# Side-chain swaps in a nanobody against a nucleoside phosphorylase

The target was pyrimidine/purine nucleoside phosphorylase from Pseudacidovorax.

Target sequence: MSIQKTLDGVSVATSANVYFDGKCVSHGVTLADGRKCTVGVILPASLTFNTGAPEIMEGTAGSCEYRLDGESEWKRSAAGEKFNIPGNSKFEIRVSGEPYSYICHFG

Starting nanobody, numbered sequentially along the chain: EVQLVESGGGLVQPGRSLTLSCAASGFPFSKYEMGWYRQAPGKQRELVAAIGKNIILYADSVKGRFTISRDNAKNSIYLQMNSLRPEDTALYYCAAKGNGSTRRYWGQGTQVTVSS

Modelled complex:
């Protein structure tokens, strides 16, 4: 598995997105070419996210389980792995034990 | 002033369903994190479900049985409670918290009693 350790030459929004008393925290990031992502962490919790644009979740530490809308089976995603979420949809993610760190890519 | 008014509680048999409602006023509703908490006698108040703009959190004990939703046009949140169990018996509170705030606002609560 290849784990992304750093994002270089980027602009980071210094105001954090803080959800549910810190169960999920992220910062917006603008890459050098203008593309946007978020870098964040999910502490042990069960969350449901709604998507506008398609997203790619890239793990950078820990692991999670996820389930896309309409699917019955949970899948596991660990650091160095990616999974895709369709736009205009939703997904469930659950984290147990250790926090799950990620980069979320849009579009 | 912030107001949160819960309704829909009652006495129900195990396995039945209830829907709780919370009407809110006095703050920019669509920007606030909303939630349902509950407190059983002799226990600490615990989070049941919370809802932001595009993200929802459920307590493990209710996941798959309870559904939180919000209607920004009506400044309201709802809790659909299915497959109710005696251990769901509690006083249920609506709560609201603004982004970046440390203060959480509370309603007066609505009693849910699940009794066989």
């Amino acid at each position: 598995m290849s784990i992304q350790k750093t994002l270089d030459g980027v602009s980071v929004a210094t105001s954090a997105n803080v959800y549910f008393d810190g169960k999920c925290v992220s910062h917006g990031v603008t890459l050098a070419d203008g593309r946007k992502c978020t870098v964040g962490v999910i502490l042990p919790a069960s969350l449901t996210f709604n998507t506008g644009a398609p997203e790619i979740m890239e793990g950078t530490a820990g692991s999670c389980e996820y389930r896309l809308d309409g699917e019955s089976e949970w899948k596991r995603s660990a650091a160095g792995e990616k999974f895709n979420i369709p736009g205009n949809s939703k997904f469930e993610i659950r984290v147990s034990g250790e926090p799950y760190s990620y980069i979320c890519h849009f579009g | 002033e912030v107001q949160l008014v819960e309704s829909g509680g009652g006495l129900v048999q195990p396995g039945r369903s209830l829907t709780l409602s919370c009407a809110a006023s006095g703050f920019p509703f669509s920007k606030y994190e909303m939630g349902w908490y509950r407190q059983a006698p002799g226990k600490q108040r615990e989070l049941v479900a919370a809802i932001g703009k595009n993200i929802i959190l459920y307590a493990d004990s209710v996941k798959g049985r309870f559904t939180i939703s919000r209607d920004n046009a009506k400044n309201s949140i709802y809790l659909q409670m299915n497959s109710l169990r005696p251990e769901d018996t509690a006083l249920y509170y609506c709560a609201a918290k603004g982004n970046g705030s440390t203060r959480r606002y509370w309603g007066q609560g609505t009693q849910v009693t699940v009794s066989s």

All structures and binding effects described here were predicted by computation, not measured.

## Isoleucine 55 to valine

There was reason to expect that swapping isoleucine 55 to valine made binding stronger. In the binder's CDR2 loop, isoleucine had rested against the target's Tyr19, Phe20 and Phe49. Valine kept those neighbors and added the target's Leu47, suggesting that the shorter side chain settled more comfortably into this hydrophobic patch. The swap was carried forward, although it also brought the binder's Glu33 near the target's similarly charged Asp21.

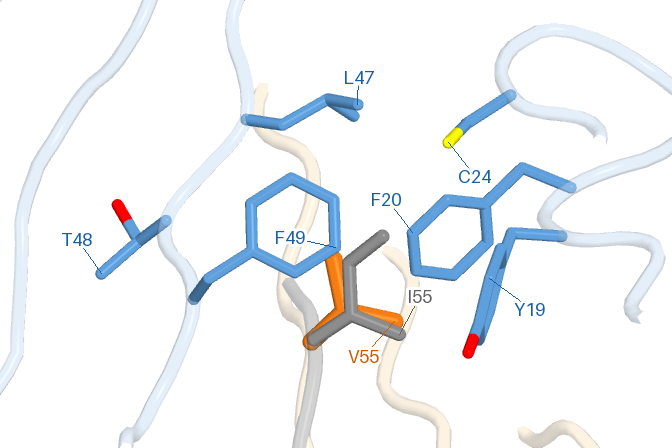
Isoleucine 55 (gray) to valine (orange), with target residues including Tyr19, Phe20, Leu47 and Phe49 in blue. These views use one predicted model apiece and draw its polar contacts as dashes; the text follows the consensus of the predictions, so the two can differ.

## Glycine 52 to lysine

Per the model, binding rose sharply over the best design so far after changing glycine 52 to lysine. This CDR2 glycine had only grazed the target's Phe20. Lysine lay against the target's Tyr19 and Phe20 and hydrogen-bonded to its Val18 backbone, plausibly filling unused space with a long, polar-tipped chain.

Elsewhere, the binder's Asn54 engaged the target's Asn50 more closely, while framework Lys63 lost its salt bridge to the target's Glu92. Lys52 was kept.

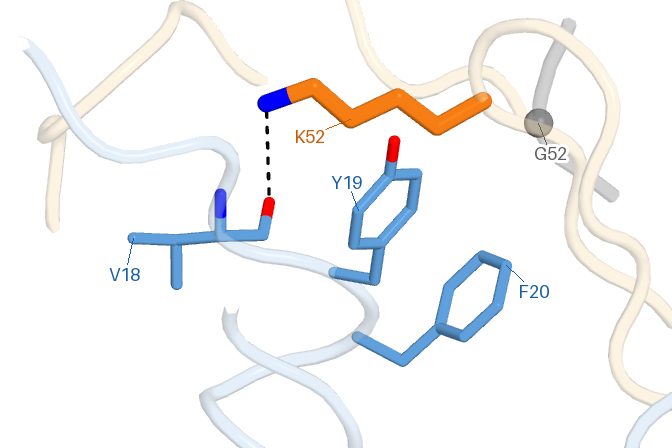
Glycine 52 to lysine, beside the target's Val18, Tyr19 and Phe20.

## Glutamate 33 to tyrosine

Changing glutamate 33 to tyrosine greatly decreased predicted affinity. From CDR1, glutamate had both leaned on the target's Phe20 and hydrogen-bonded to its backbone. The variant could not be placed reliably on the target, so a lost bond or crowding by the ring remained only possible explanations. Glu33 stayed.

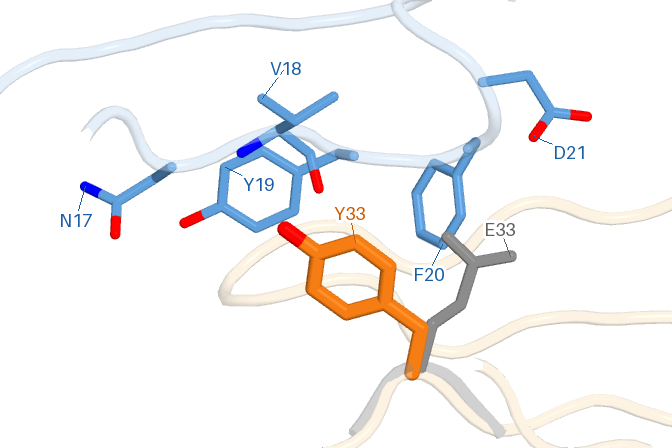
Glutamate 33 to tyrosine, overlaid on the earlier design's pose near the target's Tyr19, Phe20 and Asp21.

## Lysine 52 to arginine

Taken on its own, lysine 52 to arginine appeared neutral for modelled binding. Arginine preserved the bond to the target's Val18 backbone and the contact with its Tyr19, though not with its Phe20. One long, positive side chain seemed able to stand in for the other, and lysine was retained.

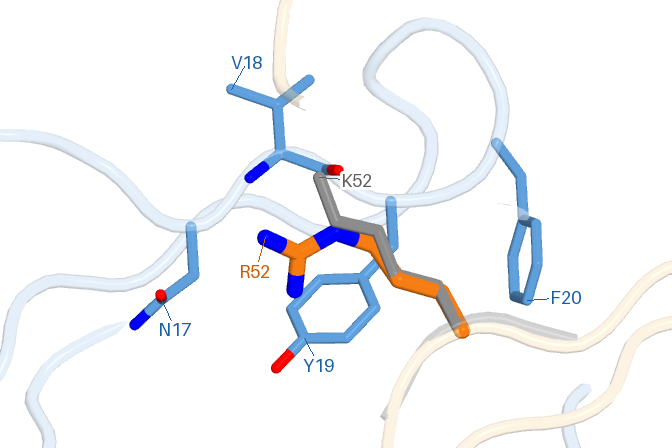
Lysine 52 to arginine, with the target's Asn17, Val18, Tyr19 and Phe20.

## Leucine 57 to phenylalanine

Swapping leucine 57 to phenylalanine was expected to make binding neither stronger nor weaker. The CDR2 leucine sat against the target's Phe20 and Leu47, and phenylalanine also reached its Lys23. Leucine probably already covered the useful hydrophobic surface, and it remained in place.

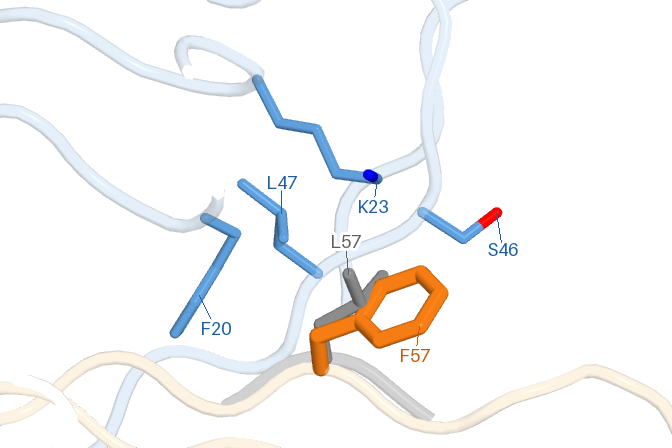
Leucine 57 to phenylalanine, near the target's Phe20, Lys23 and Leu47.

## Isoleucine 51 to valine

Computed binding after isoleucine 51 to valine stayed about level with the best design so far. Either side chain at this CDR2 position merely brushed the target's Phe20, so trimming a carbon presumably changed little at the interface. The swap was set aside.

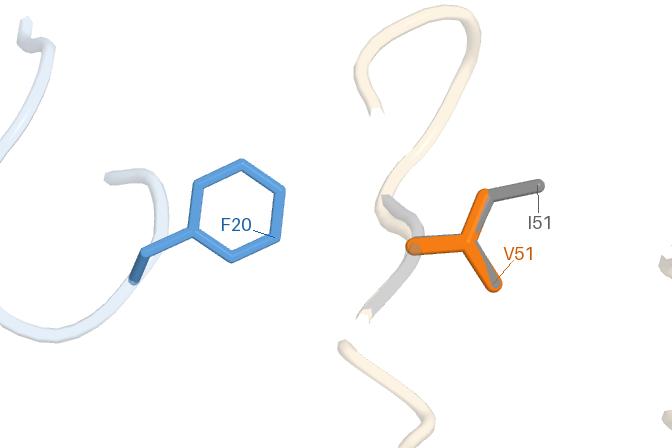
Isoleucine 51 to valine, with the target's Phe20.

## Valine 55 to serine

Changing valine 55 to serine cut predicted affinity severely. Valine had nestled among the target's Tyr19, Phe20, Leu47 and Phe49, whereas the serine variant had no dependable bound arrangement. A small, polar side chain was probably a poor match for this greasy patch, where a hydroxyl would give up water for little in return. Val55 stayed.

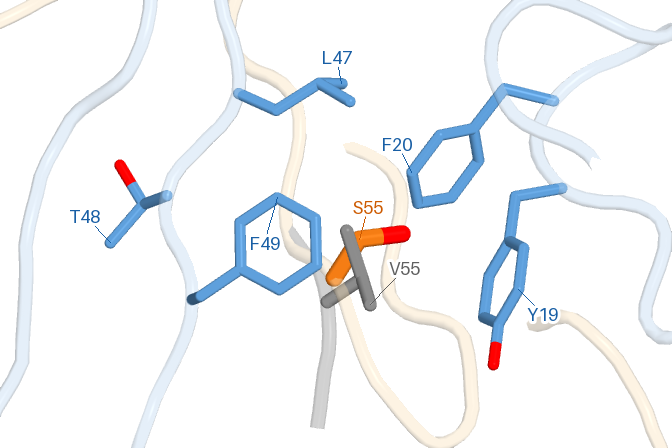
Valine 55 to serine, superimposed on the earlier design's pose among the target's Tyr19, Phe20, Leu47 and Phe49.

## Arginine 104 to histidine

By itself, arginine 104 to histidine appeared to make little difference to predicted binding. The CDR3 arginine had formed a salt bridge with the target's Asp21. Histidine made no lasting contact, while the binder's Leu57 picked up the target's Lys23. The binder's Lys97 also paired with Asp21, which may have cushioned the loss. Arginine was retained.

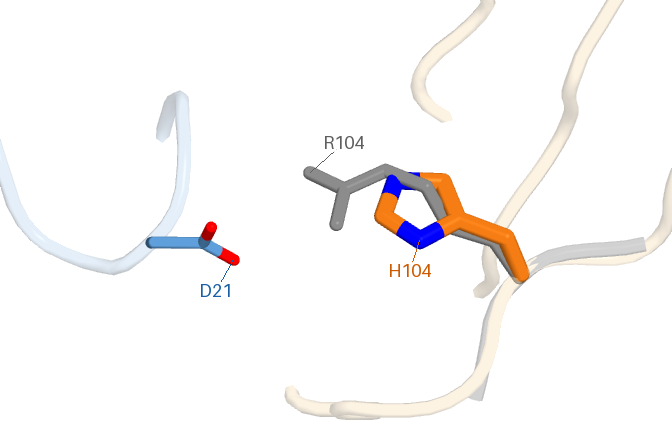
Arginine 104 to histidine, with the target's Asp21.

## Isoleucine 56 to methionine

There was reason to expect about the same binding after swapping isoleucine 56 to methionine. This CDR2 residue held the target's Thr48 through a hydrogen bond between backbones, which survived the swap. Methionine added packing against the target's Thr48 and Asn50, but without evident benefit, and was not adopted.

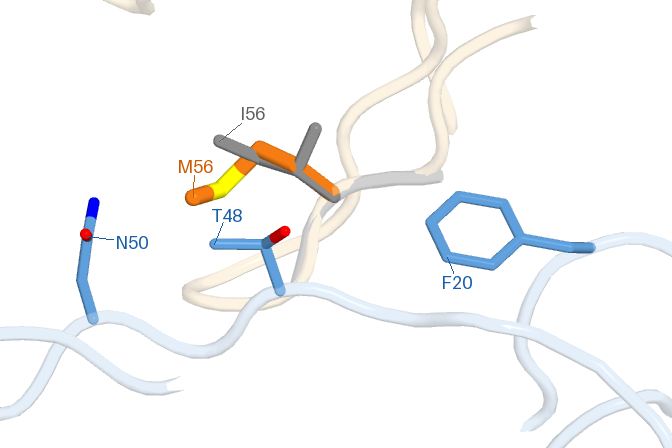
Isoleucine 56 to methionine, alongside the target's Phe20, Thr48 and Asn50.

## Isoleucine 56 to leucine

Per the model, isoleucine 56 to leucine moved binding neither up nor down. Leucine kept the backbone bond to the target's Thr48 and also leaned against that residue, while the binder's Leu57 reached the target's Lys23. Together with the methionine variant, this suggested that the backbone mattered more here than the shape of the hydrophobic side chain. Ile56 stayed.

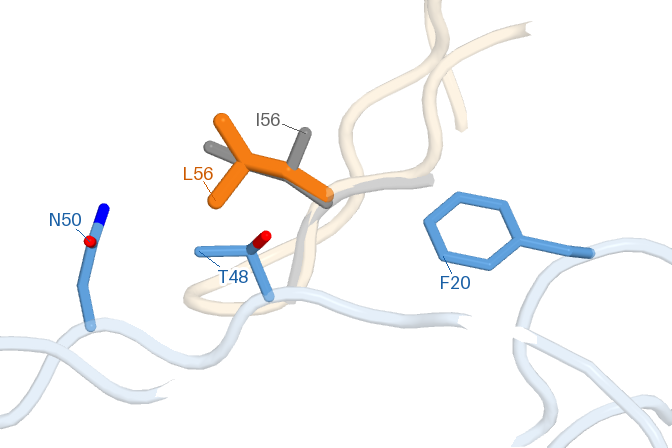
Isoleucine 56 to leucine, alongside the target's Phe20, Thr48 and Asn50.

## Tyrosine 58 to tryptophan

Changing tyrosine 58 to tryptophan decreased computed affinity. The CDR2 tyrosine had scarcely met the target's Thr48. Tryptophan hydrogen-bonded to it and formed a backbone bond with the target's Ser46, and the binder's Lys63 regained its salt bridge to the target's Glu92. These added contacts did not explain the decline, and the swap was dropped.

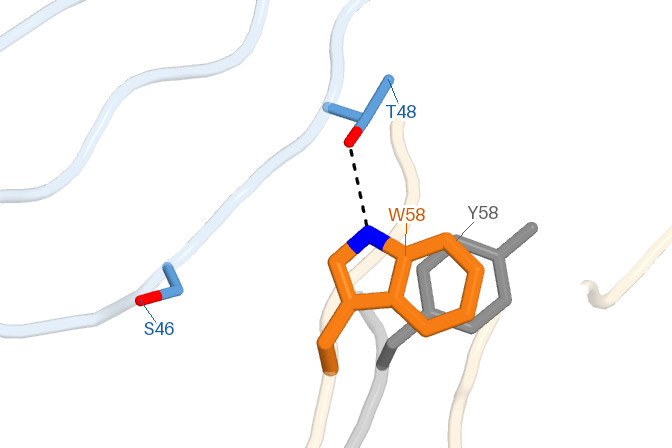
Tyrosine 58 to tryptophan, near the target's Ser46 and Thr48.

## Lysine 97 to asparagine

Taken on its own, lysine 97 to asparagine appeared to favor binding in the model. The CDR3 lysine had formed a salt bridge with the target's Asp21, whereas asparagine had no consistent target partner. The contacts did not account for the gain, although the bridge may have been dispensable with the binder's Arg104 serving the same aspartate. Asn97 joined Val55 and Lys52 in the best design so far.

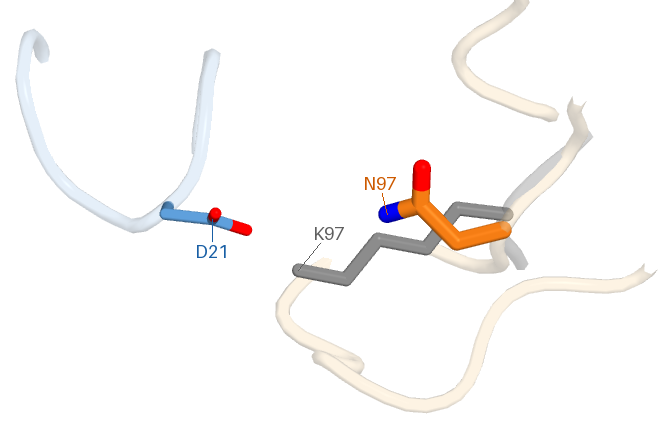
Lysine 97 to asparagine, with the target's Asp21.

## Alanine 50 to tryptophan

Swapping alanine 50 to tryptophan was expected to make binding much weaker. The small CDR2 alanine had sat directly against the target's Phe20, probably leaving no room for a double ring. The variant yielded no trustworthy pose in which to check that idea. Alanine was kept.

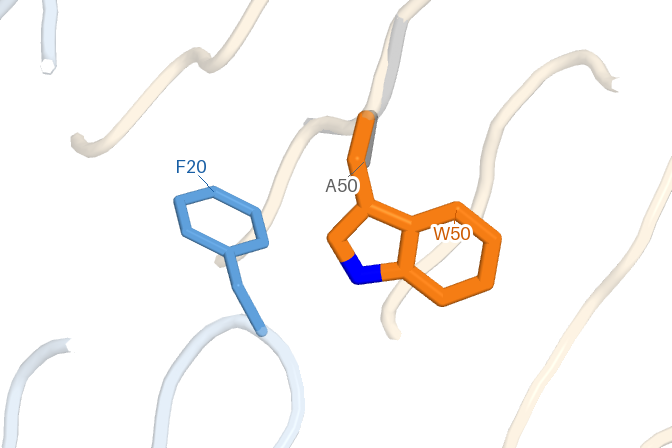
Alanine 50 to tryptophan, laid over the earlier design's pose beside the target's Phe20.

## Lysine 52 to tryptophan

Modelled binding fell far below the best design so far after lysine 52 to tryptophan. Lysine had touched the target's Tyr19 and bonded to its Val18 backbone. Tryptophan met the target's Tyr19 and Phe20 without that bond, and the binder's Glu33 no longer sat close to the target's Asp21. The bulky, rigid ring may have disturbed the surrounding fit, though the contacts did not establish a cause. Lysine stayed.

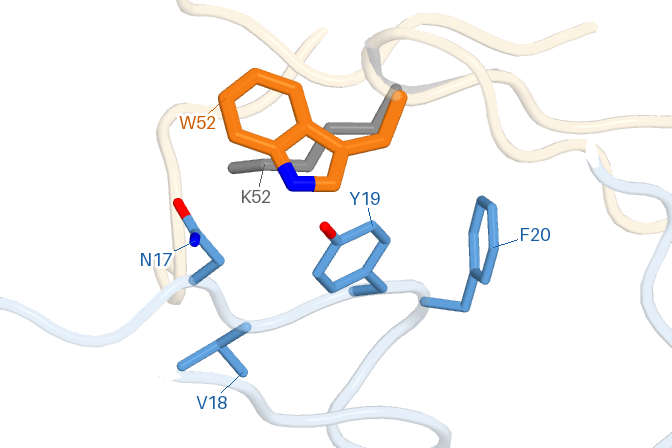
Lysine 52 to tryptophan, with the target's Asn17, Val18, Tyr19 and Phe20.

## Asparagine 54 to arginine

Changing asparagine 54 to arginine left predicted affinity essentially unchanged. Both residues, in CDR2, lay against the target's Asn50 and paired with it backbone to backbone. Arginine gave up a further hydrogen bond to that backbone but gained contact with the target's Phe49 and a salt bridge to its Glu55. The trade may simply have balanced out, and Asn54 was retained.

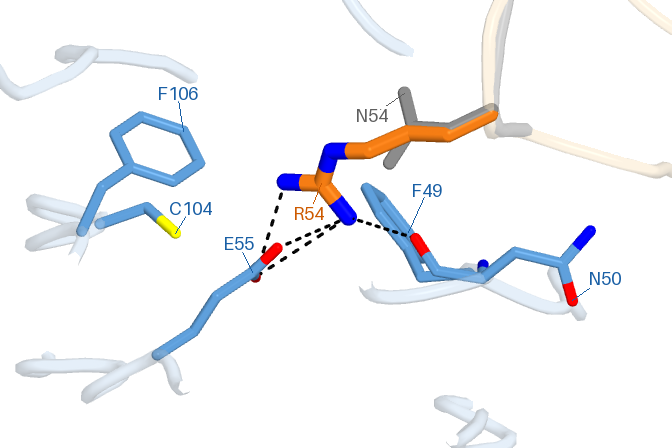
Asparagine 54 to arginine, near target residues including Phe49, Asn50 and Glu55.

## Threonine 102 to alanine

In isolation, threonine 102 to alanine appeared neutral for computed binding. The CDR3 threonine had only skimmed the target's Asp21, and alanine made no persistent contact, so there was probably little to lose. The swap was not carried forward.

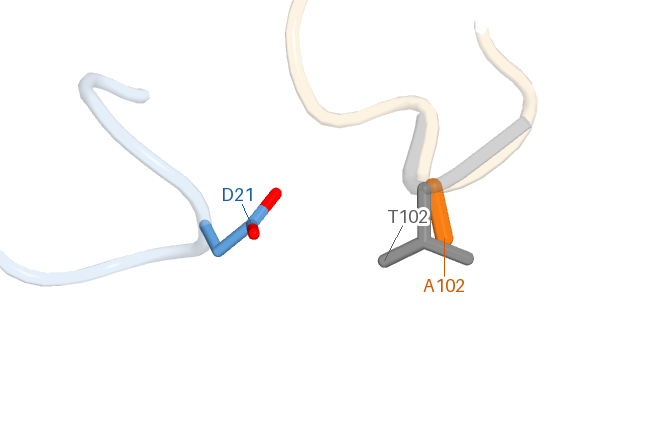
Threonine 102 to alanine, with the target's Asp21.

## Arginine 104 to asparagine

There was reason to expect far weaker binding after swapping arginine 104 to asparagine. The salt bridge to the target's Asp21 disappeared, and asparagine found no stable partner. The binder's Asn99 also lost its hydrogen bonds to the target's Ala16 and Val18 backbones, and the binder's Glu33 was no longer near Asp21.

Histidine had been tolerated here, but while the binder still had Lys97. Removing the remaining positive partner of Asp21 may have unsettled CDR3, although the variants differed in both replacement and background. Arg104 stayed.

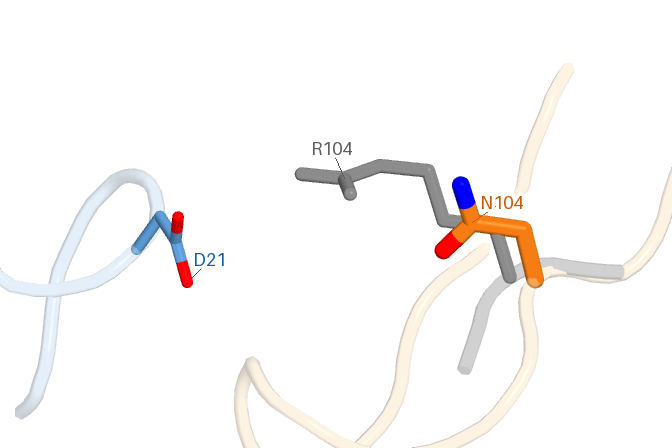
Arginine 104 to asparagine, with the target's Asp21.

## Lysine 52 to histidine

Per the model, binding held roughly steady after lysine 52 to histidine. Like tryptophan, histidine touched the target's Tyr19 and Phe20 and lacked lysine's bond to its Val18 backbone. That bond therefore seemed dispensable, making bulk the likelier problem with tryptophan. Lysine was retained.

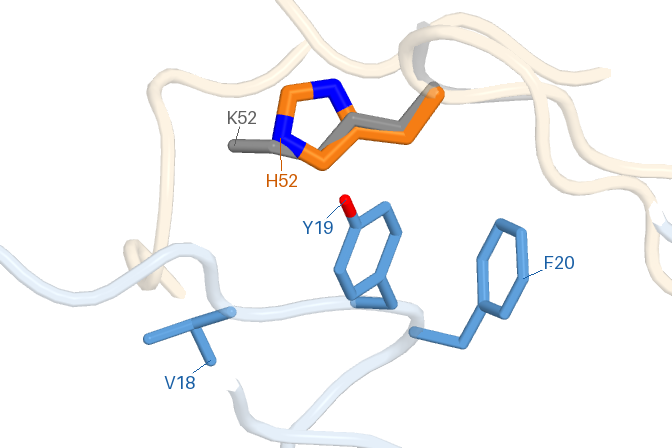
Lysine 52 to histidine, beside the target's Val18, Tyr19 and Phe20.

## The final design

The best design overall combined isoleucine 55 to valine, glycine 52 to lysine and lysine 97 to asparagine. It was predicted to bind far better than the starting nanobody, with a confidently modelled interface.

Final sequence: EVQLVESGGGLVQPGRSLTLSCAASGFPFSKYEMGWYRQAPGKQRELVAAIKKNVILYADSVKGRFTISRDNAKNSIYLQMNSLRPEDTALYYCAANGNGSTRRYWGQGTQVTVSS

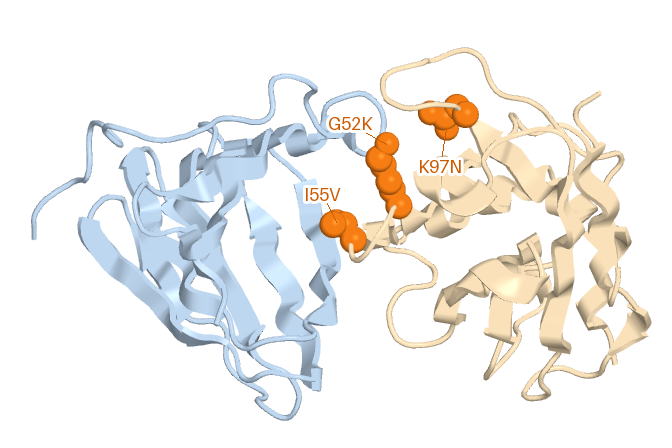
The whole final complex, with the target in pale blue, the binder in pale orange and the side chains that differ from the start as orange spheres.

## What this target wants from a binder

The predictions favored a close fit around the target's Tyr19, Phe20, Leu47 and Phe49, supplied mostly by CDR2. On the binder, that meant a compact hydrophobic valine at 55, a small alanine at 50, and leucine or phenylalanine at 57. Position 52 did best with lysine, arginine or histidine reaching the target's Tyr19.

Polar contacts framed this patch in the favored model. The binder's Asn54 and Ile56 paired with the target's strand backbone at Asn50 and Thr48, and both positions tolerated the replacements tried. The binder's Glu33 bonded to the target's Phe20 backbone, Lys53 to the target's Asn17, and Asn99 to the target's Ala16 and Val18 backbones. A positive partner for the target's Asp21 seemed worth keeping, with Arg104 alongside Asn97 the preferred combination.

The predictions disfavored tyrosine at binder position 33, tryptophan at 50, 52 or 58, serine at 55, and asparagine at 104 once Lys97 was gone. Extra contacts alone were a poor guide, and modelled binding seemed to depend more on side chains sized to fit around the target's Tyr19 and Phe20.